# Designing a minibinder for rosid large ribosomal subunit protein uL29m

The target was the large ribosomal subunit protein uL29m from rosids.

Target sequence: MISISYEKNMLMTQRQMLNAQNLRFPNPERLPKVRKSMCRIKHVLTERAIEEPDSRRSAEMKRMINAL

Starting binder sequence: MSDDKKSKKELKKELIELIKEILSILKKALKAAKKSGDSYLAKPIDMLRKDIKEILKDVKNLSPESLKEILKFFKKVKQFVKIMLKVLKKEASH

All structures and binding outcomes here were computed, not measured.

## Phenylalanine in place of Ile83, leucine in place of Met84

Following these mutations in the binder's third helix, the complex showed essentially unchanged predicted binding. Ile83 had rested on the target's Met64, Ala67 and Leu68, whereas the ring lay against Glu60, Met61 and Met64. Leu84 kept the target's Ile41 and added Leu45, but the binder's Leu41 and Ile45 came off Ile41. Gains and losses apparently balanced, and the starting design was retained.

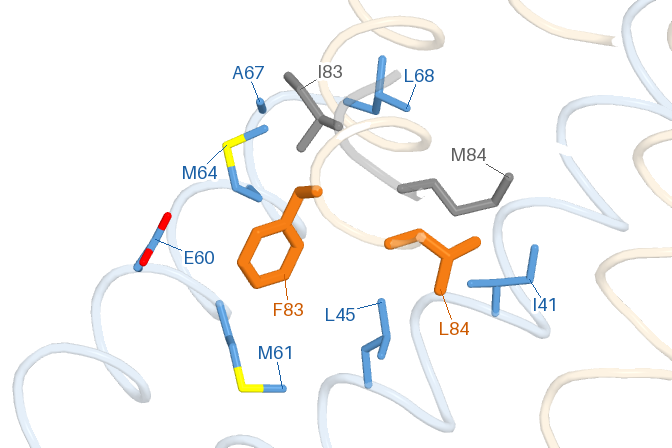
Phe83 and Leu84 near the target's Ile41, Leu45, Met61 and Met64, with old side chains gray, new ones orange and target residues blue. Only one of the repeated predictions is pictured each time, with dashes for its possible hydrogen bonds; some don't hold up in repeat predictions, and the text doesn't count them.

## Leucine in place of Tyr40, arginine in place of Gln79

Predicted binding under this pair was improved. Leu40, in the second helix, only grazed the target's Val44 and Arg48, as the tyrosine had. In the third helix, Gln79 had lacked a lasting partner, while the longer arginine hydrogen-bonded to the backbone of the target's Ala67. That bond may have helped, though neither mutation was tested alone. Both were carried forward.

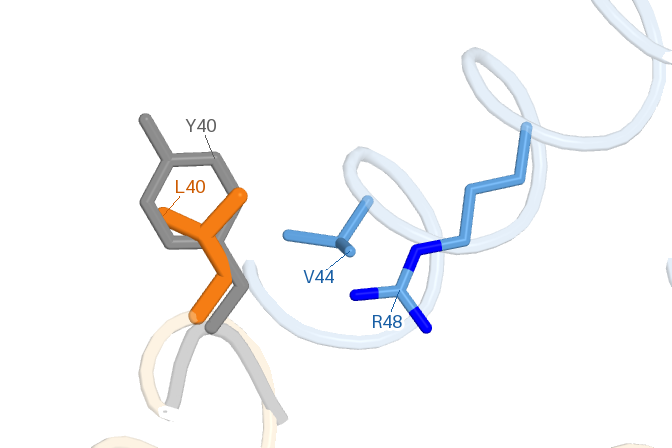
Leucine in place of Tyr40, beside the target's Val44 and Arg48.

## Glycine in place of Asp38, arginine in place of Glu65

Here two loop mutations were examined, and modelled binding was little affected. Glycine gave up the salt bridge from Asp38 to the target's Arg48. Glu65 had made no persistent contact, and Arg65 lay against the target's Arg24, bringing like charges together. The binder's Val59 picked up the target's Phe25, perhaps compensating. Neither mutation was kept.

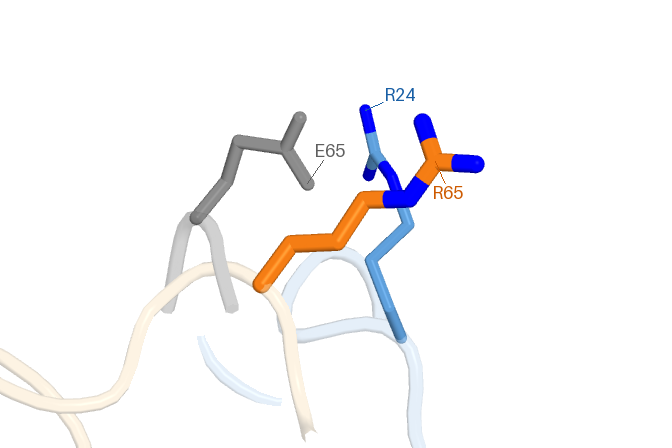
Arginine in place of Glu65 near the target's Arg24, with the old binder superposed on the new pose.

## Phenylalanine in place of Asp38, arginine in place of Glu91

With these mutations, predicted binding was weaker than for the best design so far. Both acids had formed salt bridges with the target's Arg48. Phe38 merely leaned on it, while Arg91, in the third helix, paired with the target's Glu52 but sat close to Arg48 and Arg57. Stripping both acids from this basic patch and adding a positive charge probably cost more than the new bridge returned. The pair was dropped.

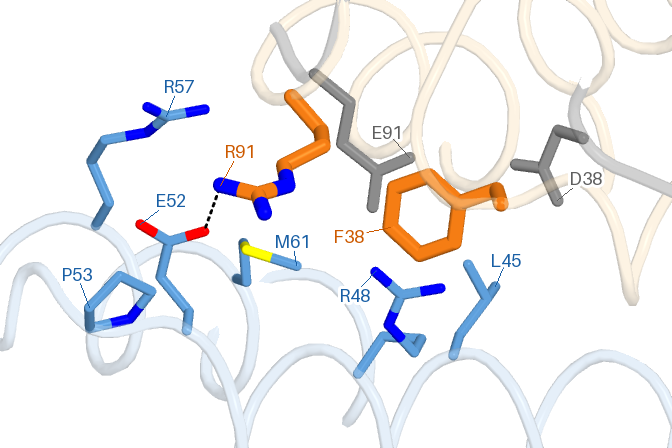
Phe38 and Arg91 with the target's Arg48, Glu52 and Arg57.

## Asparagine in place of Met47, alanine in place of Leu62

In the model, these mutations likely left complex formation unaffected. Position 47, in the second helix, only brushed the target's Ser37 with either side chain. Loop residue Leu62 had covered the target's Arg24 and Phe25, which alanine largely vacated. The binder's Val59 moved against Phe25 and may have filled in. Neither mutation was adopted.

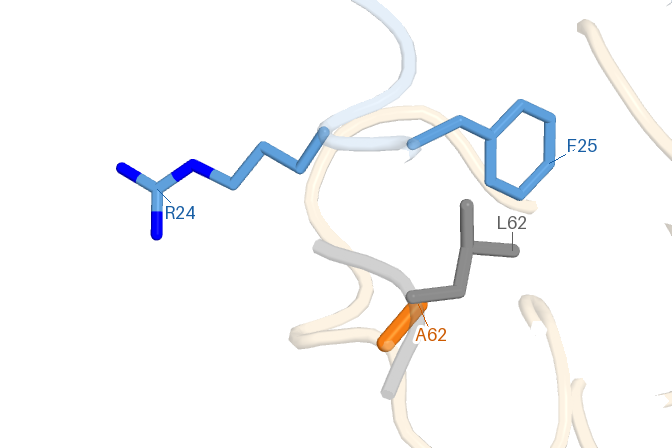
Alanine in place of Leu62, by the target's Arg24 and Phe25.

## Phenylalanine in place of Arg79

This variant kept its predicted affinity. The hydrogen bond to the backbone of the target's Ala67 gave way to ring packing against Ala67 and Leu68, while the binder's Ile83 lost Ala67. The position seemed able to use either polar or nonpolar contact. Arginine stayed.

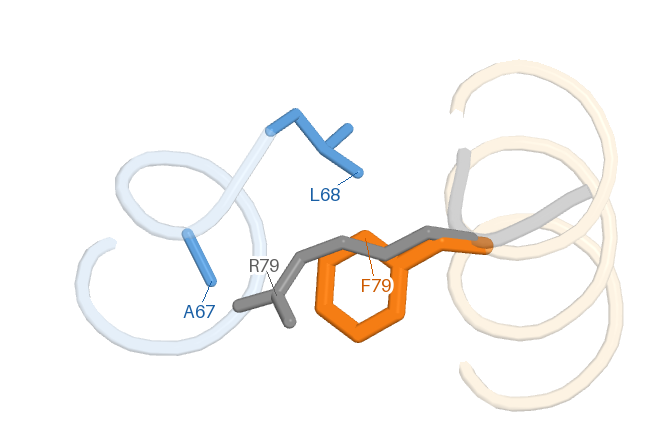
Phenylalanine in place of Arg79, with the target's Ala67 and Leu68.

## Tyrosine in place of Asp38, arginine in place of Ile45

Following these mutations, the complex showed impaired predicted binding. Tyr38 lay on the target's Val44 and Arg48 and hydrogen-bonded to the Val44 backbone, but the salt bridge was gone. In the second helix, Ile45 had packed against the target's Ile41, which arginine scarcely reached. Since glycine at 38 had been tolerated, the missing bridge alone was an unlikely explanation; the bulky ring or a charge beside hydrophobic Ile41 may have mattered. Both were discarded.

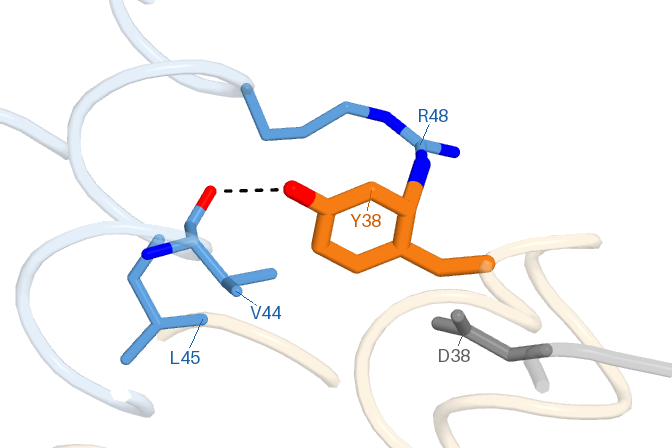
Tyrosine in place of Asp38, with the target's Val44, Leu45 and Arg48.

## Isoleucine in place of Glu69

Computed binding under this third-helix mutation was preserved. The glutamate had no regular partner, and isoleucine touched the target's Gln21. A nonpolar contact with a polar residue at the rim presumably added little, and it was not kept.

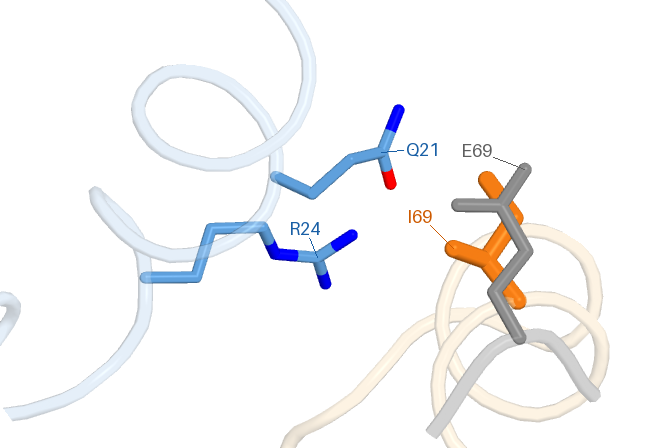
Isoleucine in place of Glu69, near the target's Gln21 and Arg24.

## Alanine in place of Pro44

Here a single second-helix mutation was examined, and it enhanced predicted binding. Proline had contacted the target's Arg40 and Ile41, and alanine kept only Arg40. Around it, the binder's Leu40, Met47 and Leu48 gained the target's Val44, Arg40 and Ile41, respectively, while its Leu41 and Ile45 lost contacts. Proline lacks the amide hydrogen that helical bonding needs, so alanine plausibly let the helix settle better. It was carried forward.

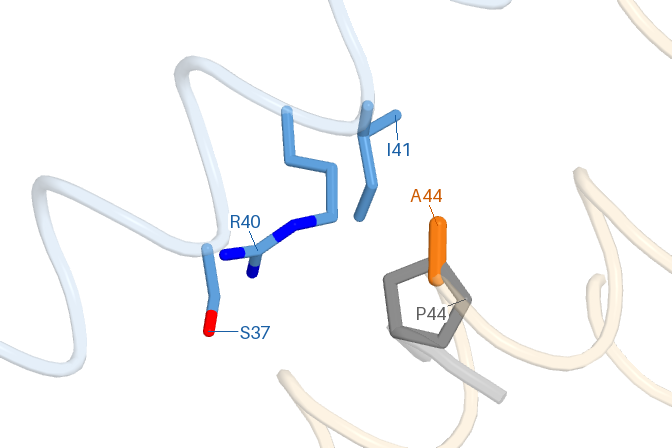
Alanine in place of Pro44, facing the target's Ser37, Arg40 and Ile41.

## Threonine in place of Ser93

With threonine in the binder's C-terminal tail, predicted binding was about the same as for the best design so far. Serine's hydrogen bond to the target's Arg57 disappeared with nothing replacing it, suggesting that this peripheral bond was worth little. Serine was retained.

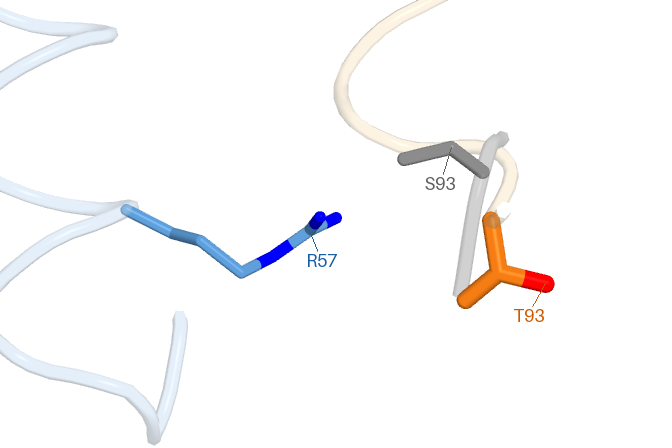
Threonine in place of Ser93, near the target's Arg57.

## Tryptophan in place of Asp51, aspartate in place of Glu54

According to the model, these second-helix mutations likely disfavored complex formation. Asp51 had touched the target's Lys33 and Val34 and hydrogen-bonded to Ser37; tryptophan lay on Arg30 and Lys33 without that bond. The shorter Asp54 exchanged packing and a salt bridge with the target's Arg30 for a backbone hydrogen bond. The binder's Ala44 and Met47 also left the target's Arg40, so the large ring may have disturbed the helix's fit. Both mutations were dropped.

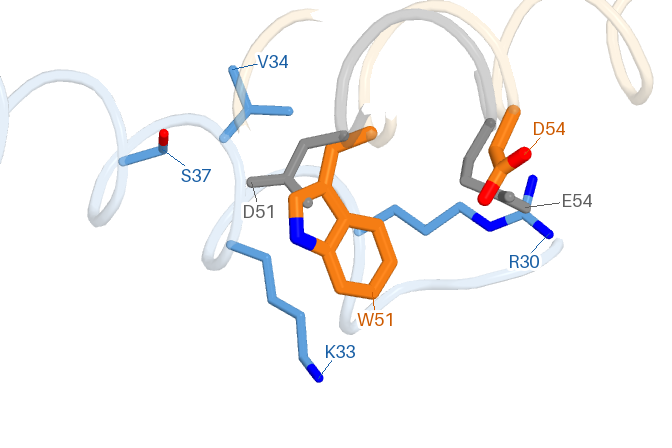
Trp51 and Asp54 with the target's Arg30, Lys33, Val34 and Ser37.

## Valine in place of Leu48

This variant lost predicted affinity. From the middle of the second helix, leucine had reached the target's Val34, Ser37, Met38 and Ile41, but valine reached only Ser37. It was apparently too short to cover this hydrophobic surface, and leucine stayed.

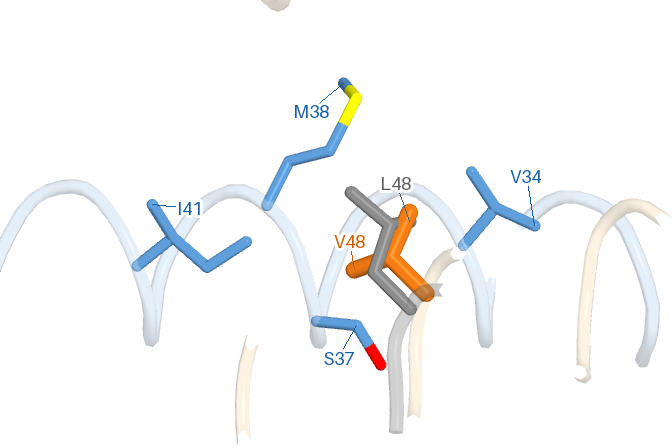
Valine in place of Leu48, opposite the target's Val34, Ser37, Met38 and Ile41.

## Phenylalanine in place of Leu48

Following this mutation, the complex showed much the same predicted binding. The ring missed the target's Val34 but held Ser37, Met38 and Ile41. Taken with valine, this suggested that the site needed enough nonpolar reach to cover Met38 and Ile41, with no reward for extra bulk. Leucine again stayed.

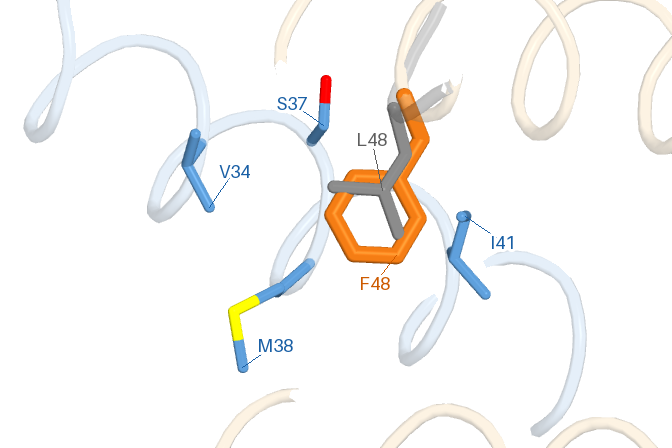
Phenylalanine in place of Leu48, with the target's Val34, Ser37, Met38 and Ile41.

## Serine in place of Leu41, phenylalanine in place of Lys90

Predicted binding under these mutations was improved. Serine, in the second helix, largely withdrew from the target's Val44 and Leu45, and the binder's Val87 and Leu88 took up Leu45. In the third helix, Phe90 gave up lysine's salt bridge with the target's Glu60 but kept the backbone hydrogen bond to Arg57, and extended its packing from Glu60 and Met64 to Arg57 and Met61. Methionines make good partners for aromatic rings, and serine may have made room, but their shares could not be separated. Both were carried forward.

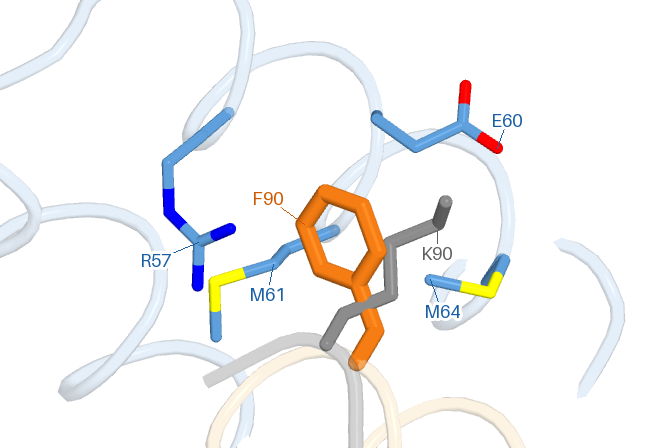
Phenylalanine in place of Lys90, with the target's Arg57, Glu60, Met61 and Met64.

## Phenylalanine in place of Ser41, aspartate in place of Val87

Here the two mutations were examined together, and predicted binding was greatly diminished. Phe41 pressed on the target's Val44, Leu45 and Arg48, which serine had only skimmed. Val87 had nestled against the target's Leu45, Met64 and Ile65; aspartate abandoned them for salt bridges with Arg48 and Arg57, and the binder's Leu88 also lost Leu45. Putting a charge into this hydrophobic cluster was the likelier cause, though crowding by the ring could have contributed. Neither was kept.

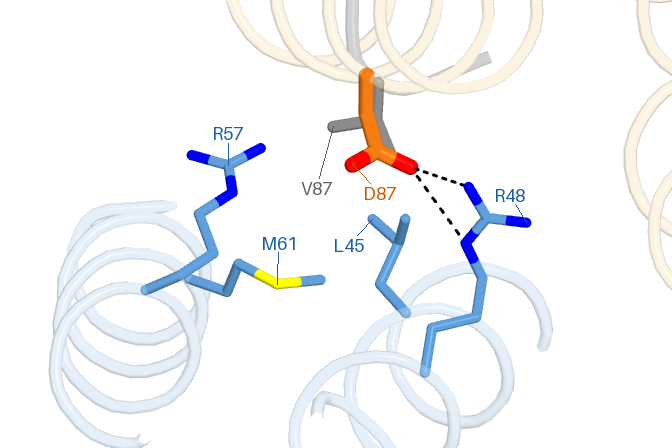
Aspartate in place of Val87 near the target's Leu45, Arg48, Arg57 and Met61, with the old binder superposed on the new pose.

## Asparagine in place of Glu54, glutamate in place of Asn61

With these mutations, computed binding was about level with the best design so far. Asn54 still lay against the target's Arg30 but lost the salt bridge, while loop residue 61, previously unengaged, touched the target's Pro26. The bridge thus looked dispensable, perhaps because the binder's Asp58 also paired with Arg30. Neither mutation was adopted.

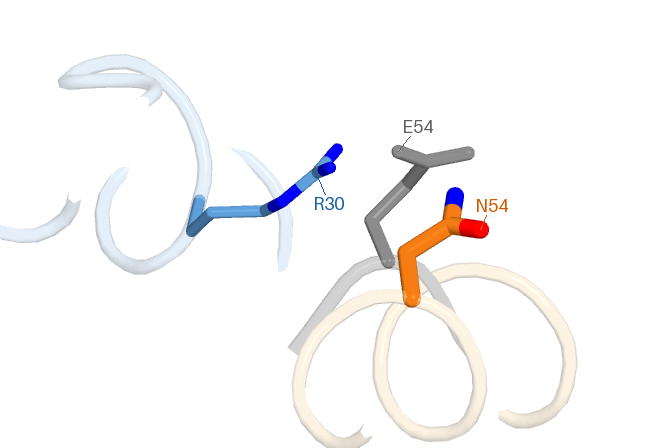
Asparagine in place of Glu54, beside the target's Arg30.

## The final design and what the target wants

The best design overall carried Leu40, Ser41, Ala44, Arg79 and Phe90. It was predicted to bind far better than the starting design, with a confidently modelled interface.

Final binder sequence: MSDDKKSKKELKKELIELIKEILSILKKALKAAKKSGDSLSAKAIDMLRKDIKEILKDVKNLSPESLKEILKFFKKVKRFVKIMLKVLKFEASH

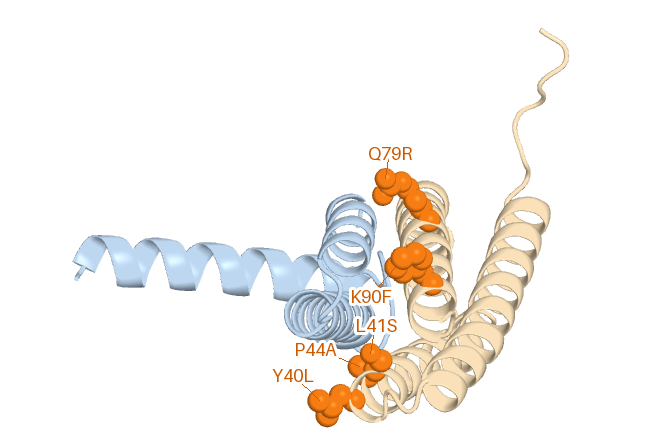
The final complex, with the target pale blue, the binder pale orange and side chains that differ from the start as orange spheres.

The predictions favor a continuous hydrophobic face across the binder's second and third helices. Position 48 needs a long nonpolar side chain, leucine or phenylalanine, over the target's Met38 and Ile41. Binder residues Phe73, Val77 and Phe80, never varied, cover the target's surface from Leu31 to Ile41, while Met84, Val87 and Leu88 gather around its Leu45. Alanine is preferred to proline at binder position 44, and a small residue at 41 works together with an aromatic at 90 against the target's Met61 and Met64. Position 79 accepts arginine or phenylalanine beside the target's Ala67.

Around this core, the predictions favor acids facing the target's arginines: Asp38 and Glu91 at Arg48, and Glu54 and Asp58 at Arg30, although the bridges from 38 and 54 could each be spared. They argue against shortening Leu48 and, from paired mutations only, against charges at 45 or 87, arginine at 91, and bulky rings at 38, 41 or 51.